Mutants of a minibinder against an archaeal SWIM-type domain-containing protein

The target was a SWIM-type domain-containing protein from Candidatus Bathyarchaeota archaeon.

Target sequence (possibly a single domain): MYVKLGGCTSRRKSFISKYYDVLAEFNVSRRVVNKALKYLIDRKITISNFNIEQGNVKTVKLLFPSETREDLTHTLVIGEYGVKCDCEASALRGYICSHIVAGLIILDMFFKSVGREFSIRSFPQLHKYIKEHGGNKS

Starting binder sequence: QSFKEMKKEMDKNFKLAQKELEKEYGEEFDYDEELAKYILGLAVAMDPSMASLKNAKNFLYFILVDQ

In silico complex, binder last:
Amino acid sequence: MYVKLGGCTSRRKSFISKYYDVLAEFNVSRRVVNKALKYLIDRKITISNFNIEQGNVKTVKLLFPSETREDLTHTLVIGEYGVKCDCEASALRGYICSHIVAGLIILDMFFKSVGREFSIRSFPQLHKYIKEHGGNKS
Amino acid sequence: QSFKEMKKEMDKNFKLAQKELEKEYGEEFDYDEELAKYILGLAVAMDPSMASLKNAKNFLYFILVDQ
């Protein structure tokens, strides 16, 4: 397929937009997904620890700057035994916060890149989180 | 191997991988190249083998072709 001639690209690849539908299945709004994507776009995510063995997530620890306090960071941990985020939306309300969404996107891209099967839809640690904390209910 | 050397290798292999895919599919991809590099850089920080040409190409294939 030839791309359009004449200097205007009408088919810009949006490799991050596919996550809206996946996360909507868990009642995660577009606004929350947009916040997660903004962390990626603005390059604000710090990797503190990362251990994945043969398709098994042993631990992934990510740090996010707080939106409201410049000296505060929020910590996300995705490990063998579950998901934990210390932000208010997660820790107090049990929501799937933008930090969790960002972590899931990073894992999805990582696993797909190394040719391993991974699905946010069937990720056991996410389902455990929802069972234990309630997730996003209307 | 220092992180600076690894980032240089990653950036080189990112360009090579992109050229190989564009040749293979006969088209020039229009995408947020700097965001893609950032995400690959996160993966390299987690697993240095992601800086290799093979894994950089798999990454770009996933984000540009296999959507």
């Amino acid at each position: 397929m030839y791309v359009k001639l004449g200097g205007c690209t009408s088919r810009r690849k949006s490799f991050i937009s596919k996550y809206y539908d996946v996360l909507a299945e868990f009642n995660v709004s577009r606004r929350v997904v947009n916040k997660a994507l903004k962390y990626l776009i603005d390059r604000k995510i710090t990797i503190s620890n990362f251990n994945i063995e043969q398709g098994n997530v042993k631990t992934v620890k990510l740090l996010f700057p707080s939106e409201t306090r410049e000296d505060l960071t929020h910590t996300l941990v995705i490990g063998e035994y579950g998901v934990k985020c210390d932000c208010e939306a997660s820790a107090l309300r049990g929501y799937i916060c933008s930090h969790i969404v960002a972590g899931l996107i990073i894992l999805d891209m990582f696993f797909k890149s190394v040719g391993r099967e991974f699905s946010i839809r069937s990720f056991p640690q996410l389902h455990k989180y929802i069972k234990e904390h309630g997730g996003n209910k209307s | 191997q220092s992180f600076k050397e690894m980032k240089k290798e990653m950036d080189k292999n990112f360009k090579l991988a992109q050229k190989e895919l564009e040749k293979e599919y006969g088209e020039e991809f229009d995408y947020d190249e700097e965001l893609a590099k950032y995400i690959l850089g996160l993966a390299v920080a987690m697993d240095p083998s992601m800086a290799s040409l093979k894994n950089a190409k798999n990454f770009l294939y996933f984000i540009l072709v296999d959507q």

All structures and changes in binding described here were predicted by computation, and none was measured.

1. A36F lowered predicted affinity relative to the starting design, which remained the reference (the best design so far, on which each mutant was built). Ala36, in binder helix 2, had rested against target Phe15. The mutant could not be placed reliably on the target, perhaps because the much larger ring did not fit the existing arrangement.

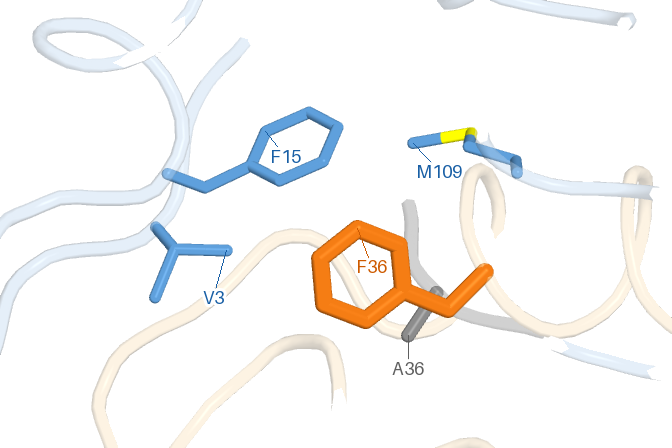
A36F near target Val3, Phe15 and Met109, with the old side chain in gray, the new one in orange and target residues in blue. In every panel, a dashed line is a polar contact in that particular model; only those that persist from model to model count as bonds in the text.

2. With L35E, predicted binding was reduced. Leu35 in binder helix 2 had lain against target Phe15, Ile16, Leu40 and Ile41, and the glutamate version gave no trustworthy model of the complex. Burying a charge among these nonpolar side chains was probably too costly.

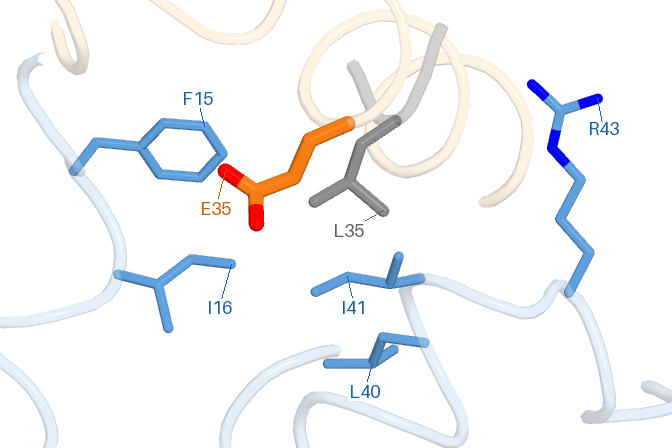
L35E with target Phe15, Ile16, Leu40, Ile41 and Arg43.

3. E34D/F62Y left predicted binding essentially unchanged and was not kept. In binder helix 2, Glu34 had only grazed target Arg43, whereas Asp34 formed a backbone hydrogen bond to it. In helix 3, Tyr62 preserved the phenylalanine's packing against target Met109 and Lys112 and added hydrogen bonds to Asp108 and Lys112, plus a backbone bond to Lys18. Such polar contacts may gain little when they replace bonds to water.

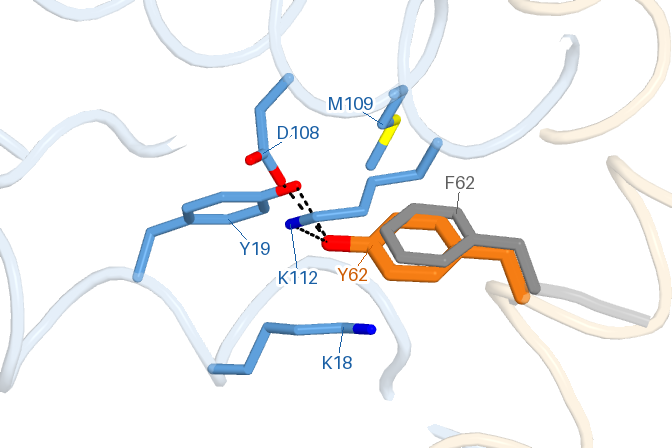
F62Y with target Lys18, Tyr19, Asp108, Met109 and Lys112.

4. A36F/A43M gave much higher predicted affinity and became the reference. In binder helix 2, Ala43 had scarcely reached target Phe110, while Met43 packed against both Met109 and Phe110. Binder Phe36 lay against target Phe15, as the alanine had. The binder also shifted: its Asn58 gained a hydrogen bond to the backbone of target Ser113, its Asp30 lost a salt bridge to target Arg12, and its Leu35 left Phe15. Since A36F alone had been harmful, Met43 may have favored a position that accommodated the ring. A43M was not tested alone.

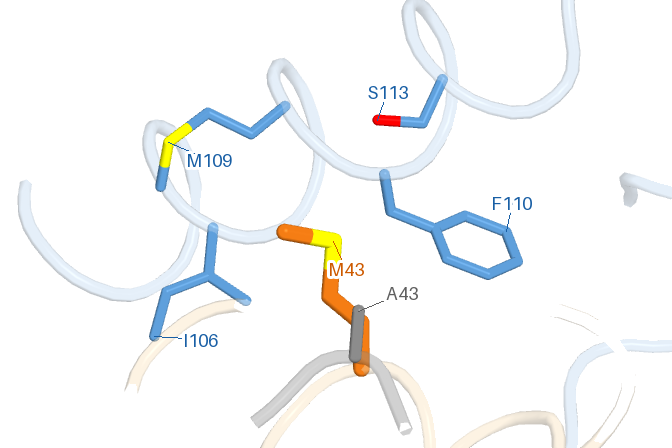
A43M with target Ile106, Met109, Phe110 and Ser113.

5. F62Y on its own made no appreciable difference to predicted binding, and the reference stood. The tyrosine still covered target Met109 and Lys112, reached Phe15, and hydrogen-bonded to Tyr19 and Asp108. Elsewhere, binder Tyr38 lost its packing against target Leu40. As in mutant 3, added hydrogen bonds brought no clear net benefit.

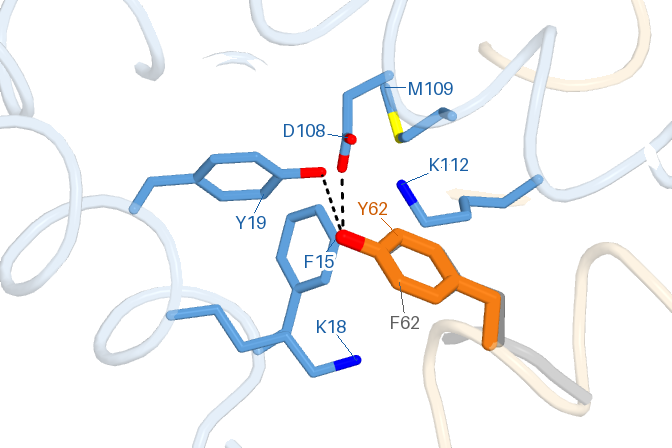
F62Y with target Phe15, Lys18, Tyr19, Asp108, Met109 and Lys112.

6. Predicted affinity was lower for Y25L/N58Q. Tyr25 in binder helix 1 had brushed target Arg12, and Leu25 made no lasting contact. In helix 3, Gln58 behaved like the asparagine, packing against target Ser113 and hydrogen-bonding to its backbone. These small differences did not explain the decline or show which mutation caused it.

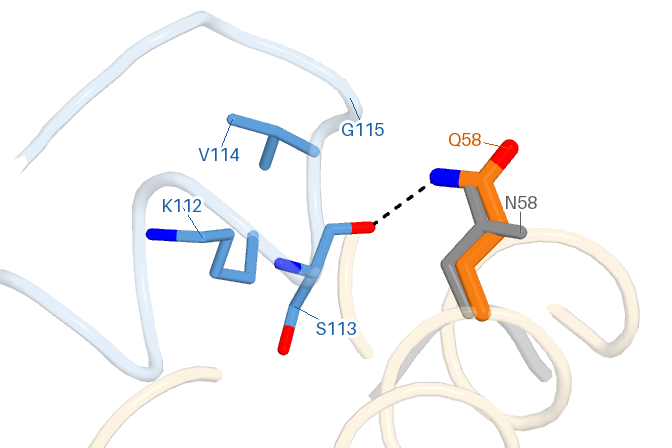
N58Q with target Lys112, Ser113, Val114 and Gly115.

7. F59A sharply reduced predicted binding. Phe59 in binder helix 3 had made only light contact with target Met109 and Ser113, yet without it no dependable bound structure emerged. The ring may have supported the binder's own helical packing, which would make it more important than its target contacts suggested.

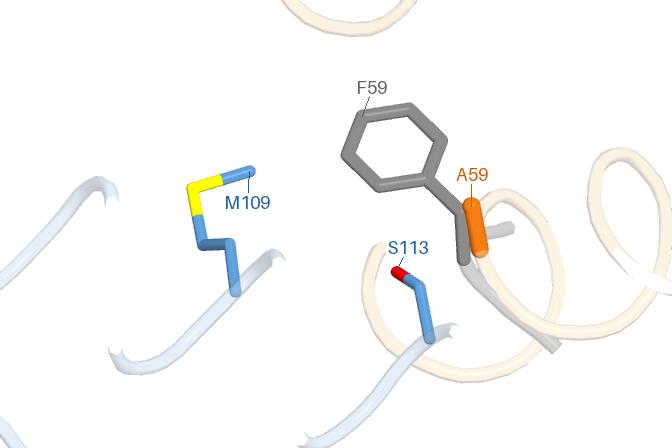
F59A with target Met109 and Ser113.

8. F62Y/I63V improved predicted binding, and both helix 3 mutations were carried forward. Tyr62 retained the contacts with target Met109 and Lys112, added packing against Lys18 and Asp108, and formed a hydrogen bond to Asp108 and a backbone one to Lys18. Binder Val63 kept the isoleucine's contact with target Phe15 and also met Met109. Because F62Y alone had been neutral on the same reference, I63V appeared to make the difference, at least alongside Tyr62. The smaller side chain may have let the helix settle closer.

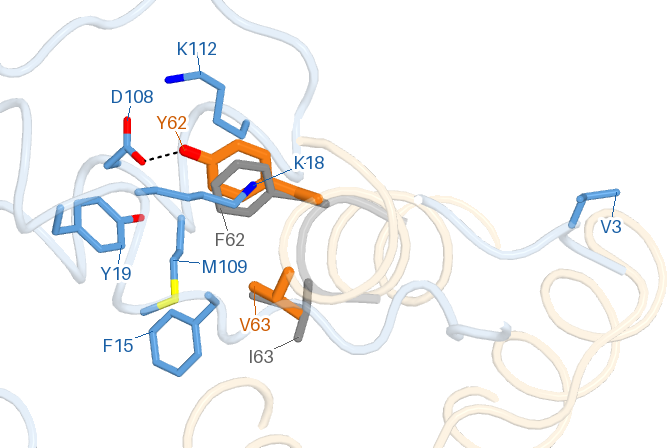
F62Y/I63V with target Val3, Phe15, Lys18, Tyr19, Asp108, Met109 and Lys112.

9. Y31M raised predicted affinity and became the new reference. Neither tyrosine nor methionine at this binder loop position held a persistent contact with the target. However, target Arg12 gained a salt bridge with binder Glu27 and a backbone hydrogen bond with binder Leu64. The benefit was probably indirect, perhaps through a change in how the loop sat.

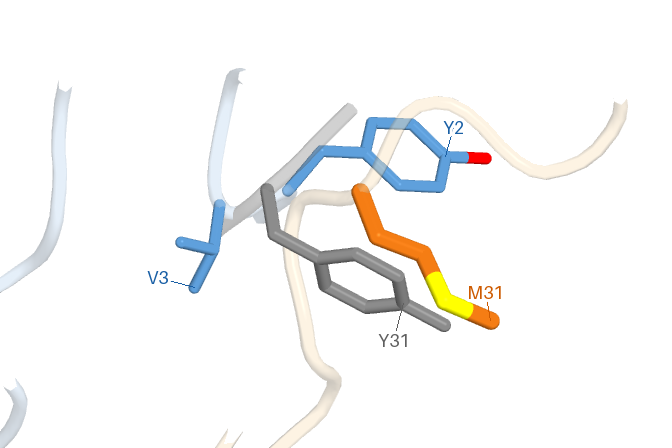
Y31M with target Tyr2 and Val3.

10. Predicted binding was reduced by D32Q. Asp32, in the same binder loop, had formed a salt bridge with target Arg43, while the neutral glutamine found no stable partner. Binder Glu34 paired with Arg43 instead, and binder Leu64 lost its backbone bond to target Arg12. The substitute salt bridge apparently did not make up for these losses.

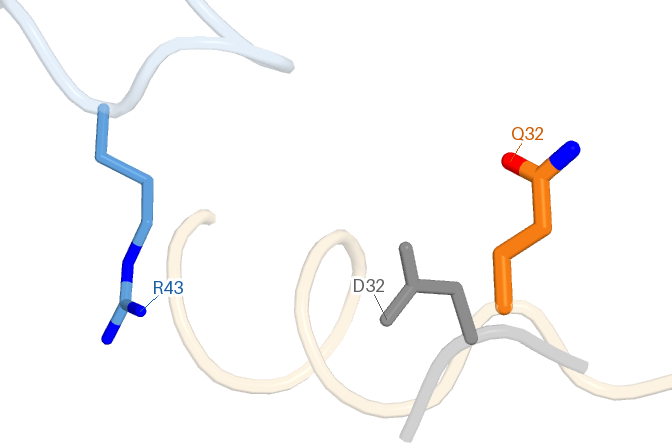
D32Q with target Arg43.

11. L35E, now made on the updated reference, lowered predicted affinity. Binder Leu35 had packed against target Leu40 and Ile41. The glutamate kept Ile41 but exchanged Leu40 for target Leu5, whose backbone it hydrogen-bonded. Binder Phe36 also came away from target Phe15, and binder Val63 from target Met109. Together with mutant 2, this suggested that a charge here disturbed the surrounding nonpolar packing.

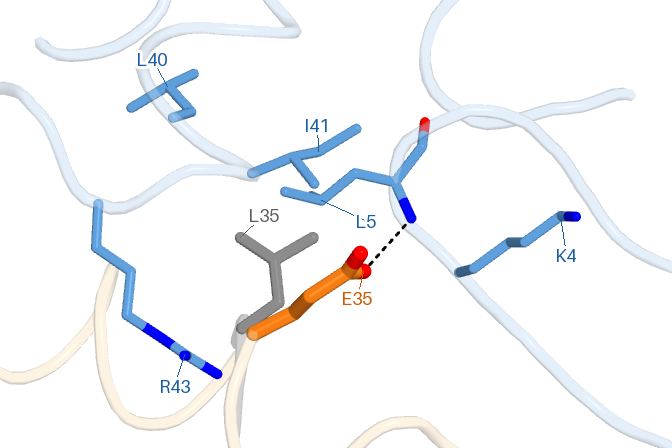
L35E with target Lys4, Leu5, Leu40, Ile41 and Arg43.

12. Q18L/L35E had lower predicted affinity than the reference. Position 18 in binder helix 1 did not engage the target with either side chain. Binder Glu35 again bonded to the backbone of target Leu5, this time losing both Leu40 and Ile41, and the same Phe36 and Val63 contacts disappeared from the binder. The resemblance to mutant 11 pointed to L35E, with no evident rescue by Q18L.

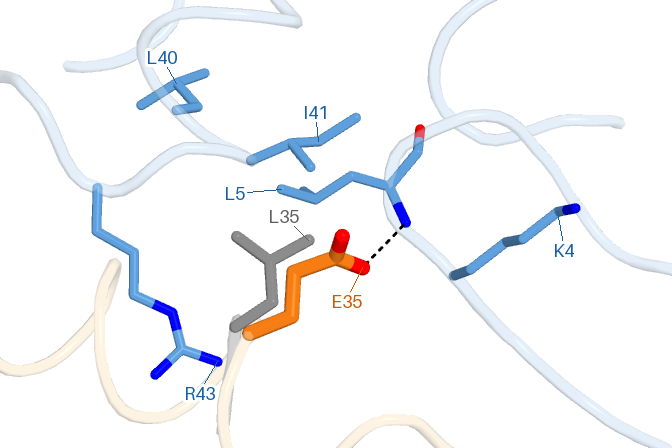
L35E in the double mutant, with target Lys4, Leu5, Leu40, Ile41 and Arg43.

13. With D30K/L42D, predicted binding was greatly reduced. Asp30 in the binder loop had been in marginal contact with target Lys4, and Leu42 in helix 2 had sat against target Ile47. The mutant's placement was too uncertain to read contacts from. Aspartate beside an isoleucine and lysine near another lysine were both plausible liabilities, but their effects could not be separated.

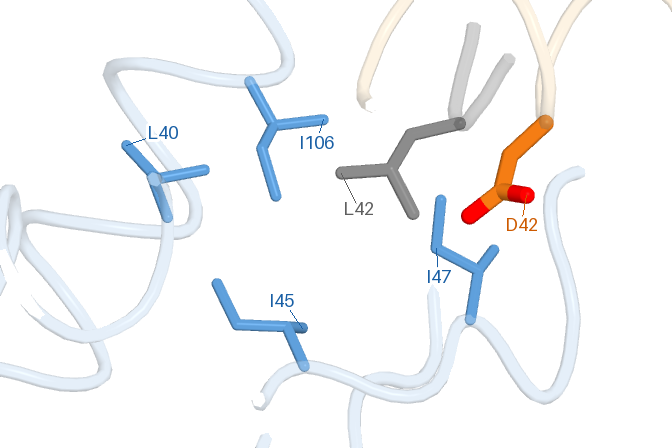
L42D with target Leu40, Ile45, Ile47 and Ile106.

14. N58E/Q67W gave far lower predicted affinity. Binder Glu58 still touched target Ser113 but lost the asparagine's hydrogen bond to its backbone, consistent with a carboxylate lacking the amide's donor. At the binder's C terminus, Trp67 extended the glutamine's contact with target Lys13 to Ser14 and Phe15. Meanwhile, binder Glu27 lost its salt bridge, Tyr62 its backbone bond to target Lys18, and Val63 its contact with target Met109. Either mutation could have caused this wider disruption.

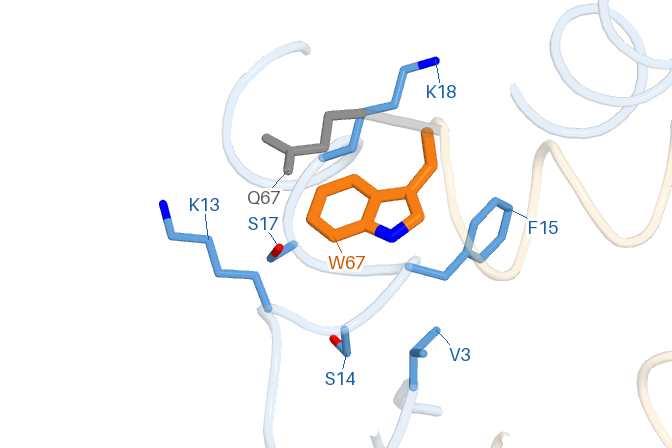
Q67W with target Lys13, Ser14, Phe15 and Lys18, the old binder being superimposed on the new pose.

15. Predicted binding fell steeply with E34D/M43F. Binder residue 34 stayed at the fringe of target Arg43, and binder Phe43 contacted target Met109 and Phe110 just as the methionine had. Across in helix 3, Val63 lost target Met109 and Leu64 lost its bond to target Arg12. A rigid ring may have fitted less well than flexible methionine. E34D had been part of neutral mutant 3, but neither mutation was tested singly.

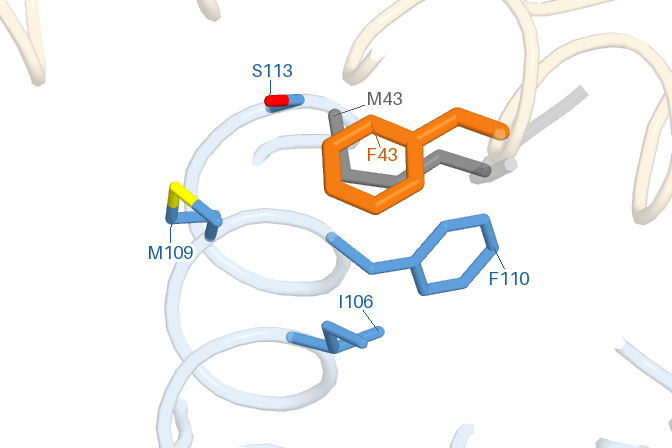
M43F with target Ile106, Met109, Phe110 and Ser113.

16. Y62L/V65F strongly reduced predicted binding. Binder Tyr62 had engaged target Lys18, Asp108, Met109 and Lys112, of which leucine reached only Lys112. Further along helix 3, Val65 had skimmed target Arg12, and Phe65 had no regular contact. Binder Val63 also lost target Met109, and binder Asp66 its backbone bond to target Lys18. Removal of the tyrosine seemed the likelier cause, although V65F may have contributed.

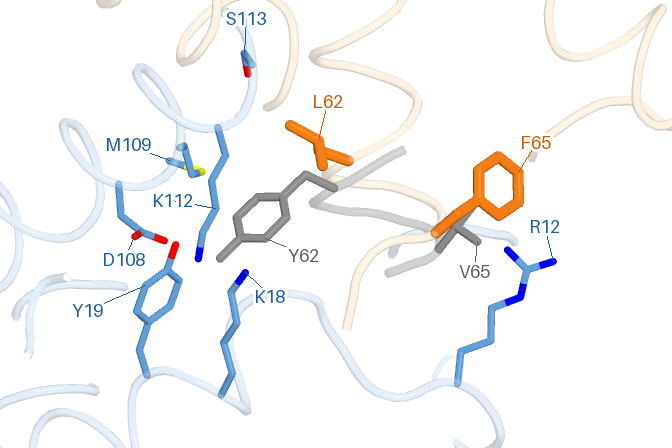
Y62L/V65F with target Arg12, Lys18, Asp108, Met109 and Lys112.

17. For L64D, predicted affinity was much lower. Leu64 in binder helix 3 had formed a backbone hydrogen bond to target Arg12, and the mutant yielded no convincing complex. Aspartate could in principle make the same bond, so that contact did not explain the result. The leucine side chain may have been needed to stabilize the binder's fold.

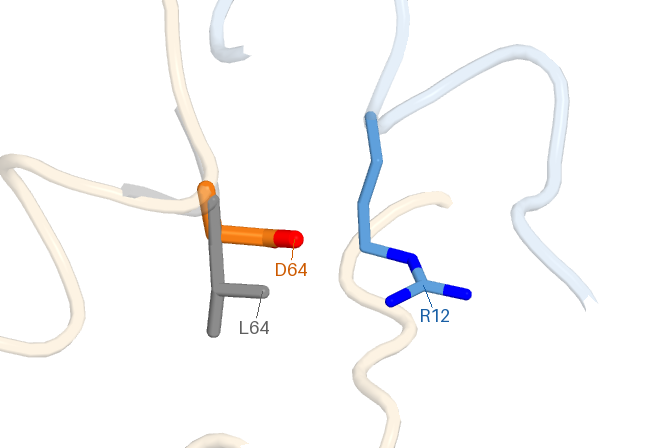
L64D with target Arg12.

18. D30Q/F36L reduced predicted binding. Binder residue 30 merely traded a glancing contact with target Lys4 for one with Arg12. Binder Leu36 did not maintain the phenylalanine's packing against target Phe15, and binder Val63 lost target Met109. Loss of the aromatic pairing was a reasonable explanation, though an effect of D30Q was not excluded.

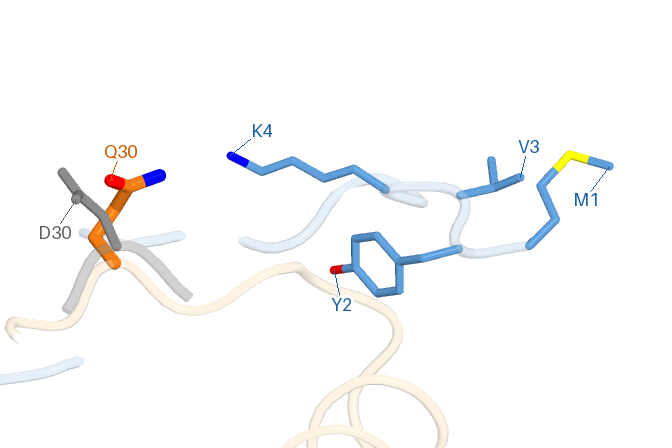
D30Q with target Met1, Tyr2, Val3 and Lys4.

The best design overall was mutant 9, which carried Y31M/A36F/A43M/F62Y/I63V and had much higher predicted affinity than the starting design.

Final binder sequence: QSFKEMKKEMDKNFKLAQKELEKEYGEEFDMDEELFKYILGLMVAMDPSMASLKNAKNFLYYVLVDQ

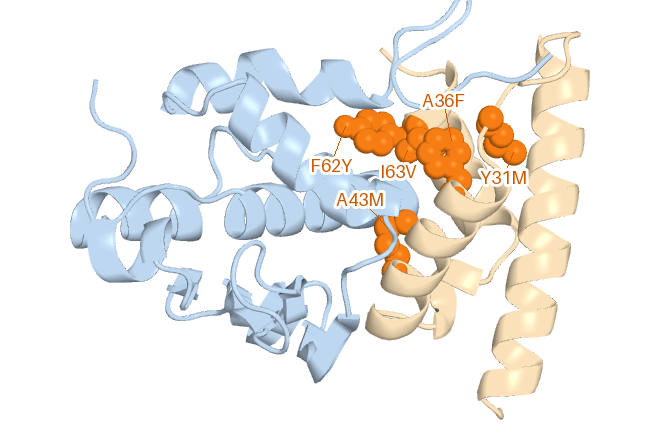
The whole final complex, with the target in pale blue, the binder in pale orange and side chains that differ from the start as orange spheres.

The predictions favored a binder that covered the target's nonpolar surface with helices 2 and 3. In helix 2, Leu35 and Tyr38 met target Leu40, Phe36 met target Phe15, and Leu42 and Met46 met target Ile47. Binder Ile39, Met43, Met50 and Val63 covered target Met109 and Phe110. Shape and context appeared to matter: the aromatic ring at binder position 36 was favored together with flexible methionine at 43, and the smaller valine at 63 together with tyrosine at 62.

Around this core, the predictions favored acidic side chains at binder positions 27 and 32, facing target Arg12 and Arg43. The preferred design also had a short amide at 58 for the backbone of target Ser113, and a tyrosine at 62 that could both pack and hydrogen-bond around target Lys18, Asp108 and Lys112. Binder Met31, Phe59 and Leu64 were preferred to the replacements or originals compared with them, despite little side-chain contact with the target.

The predictions argued against glutamate at binder position 35, aspartate at 64, removing the ring at 59 and neutralizing Asp32. With less certainty, because they came paired with other mutations, they also disfavored a charge at 42 or 58, phenylalanine at 43, and leucine at 36 or 62.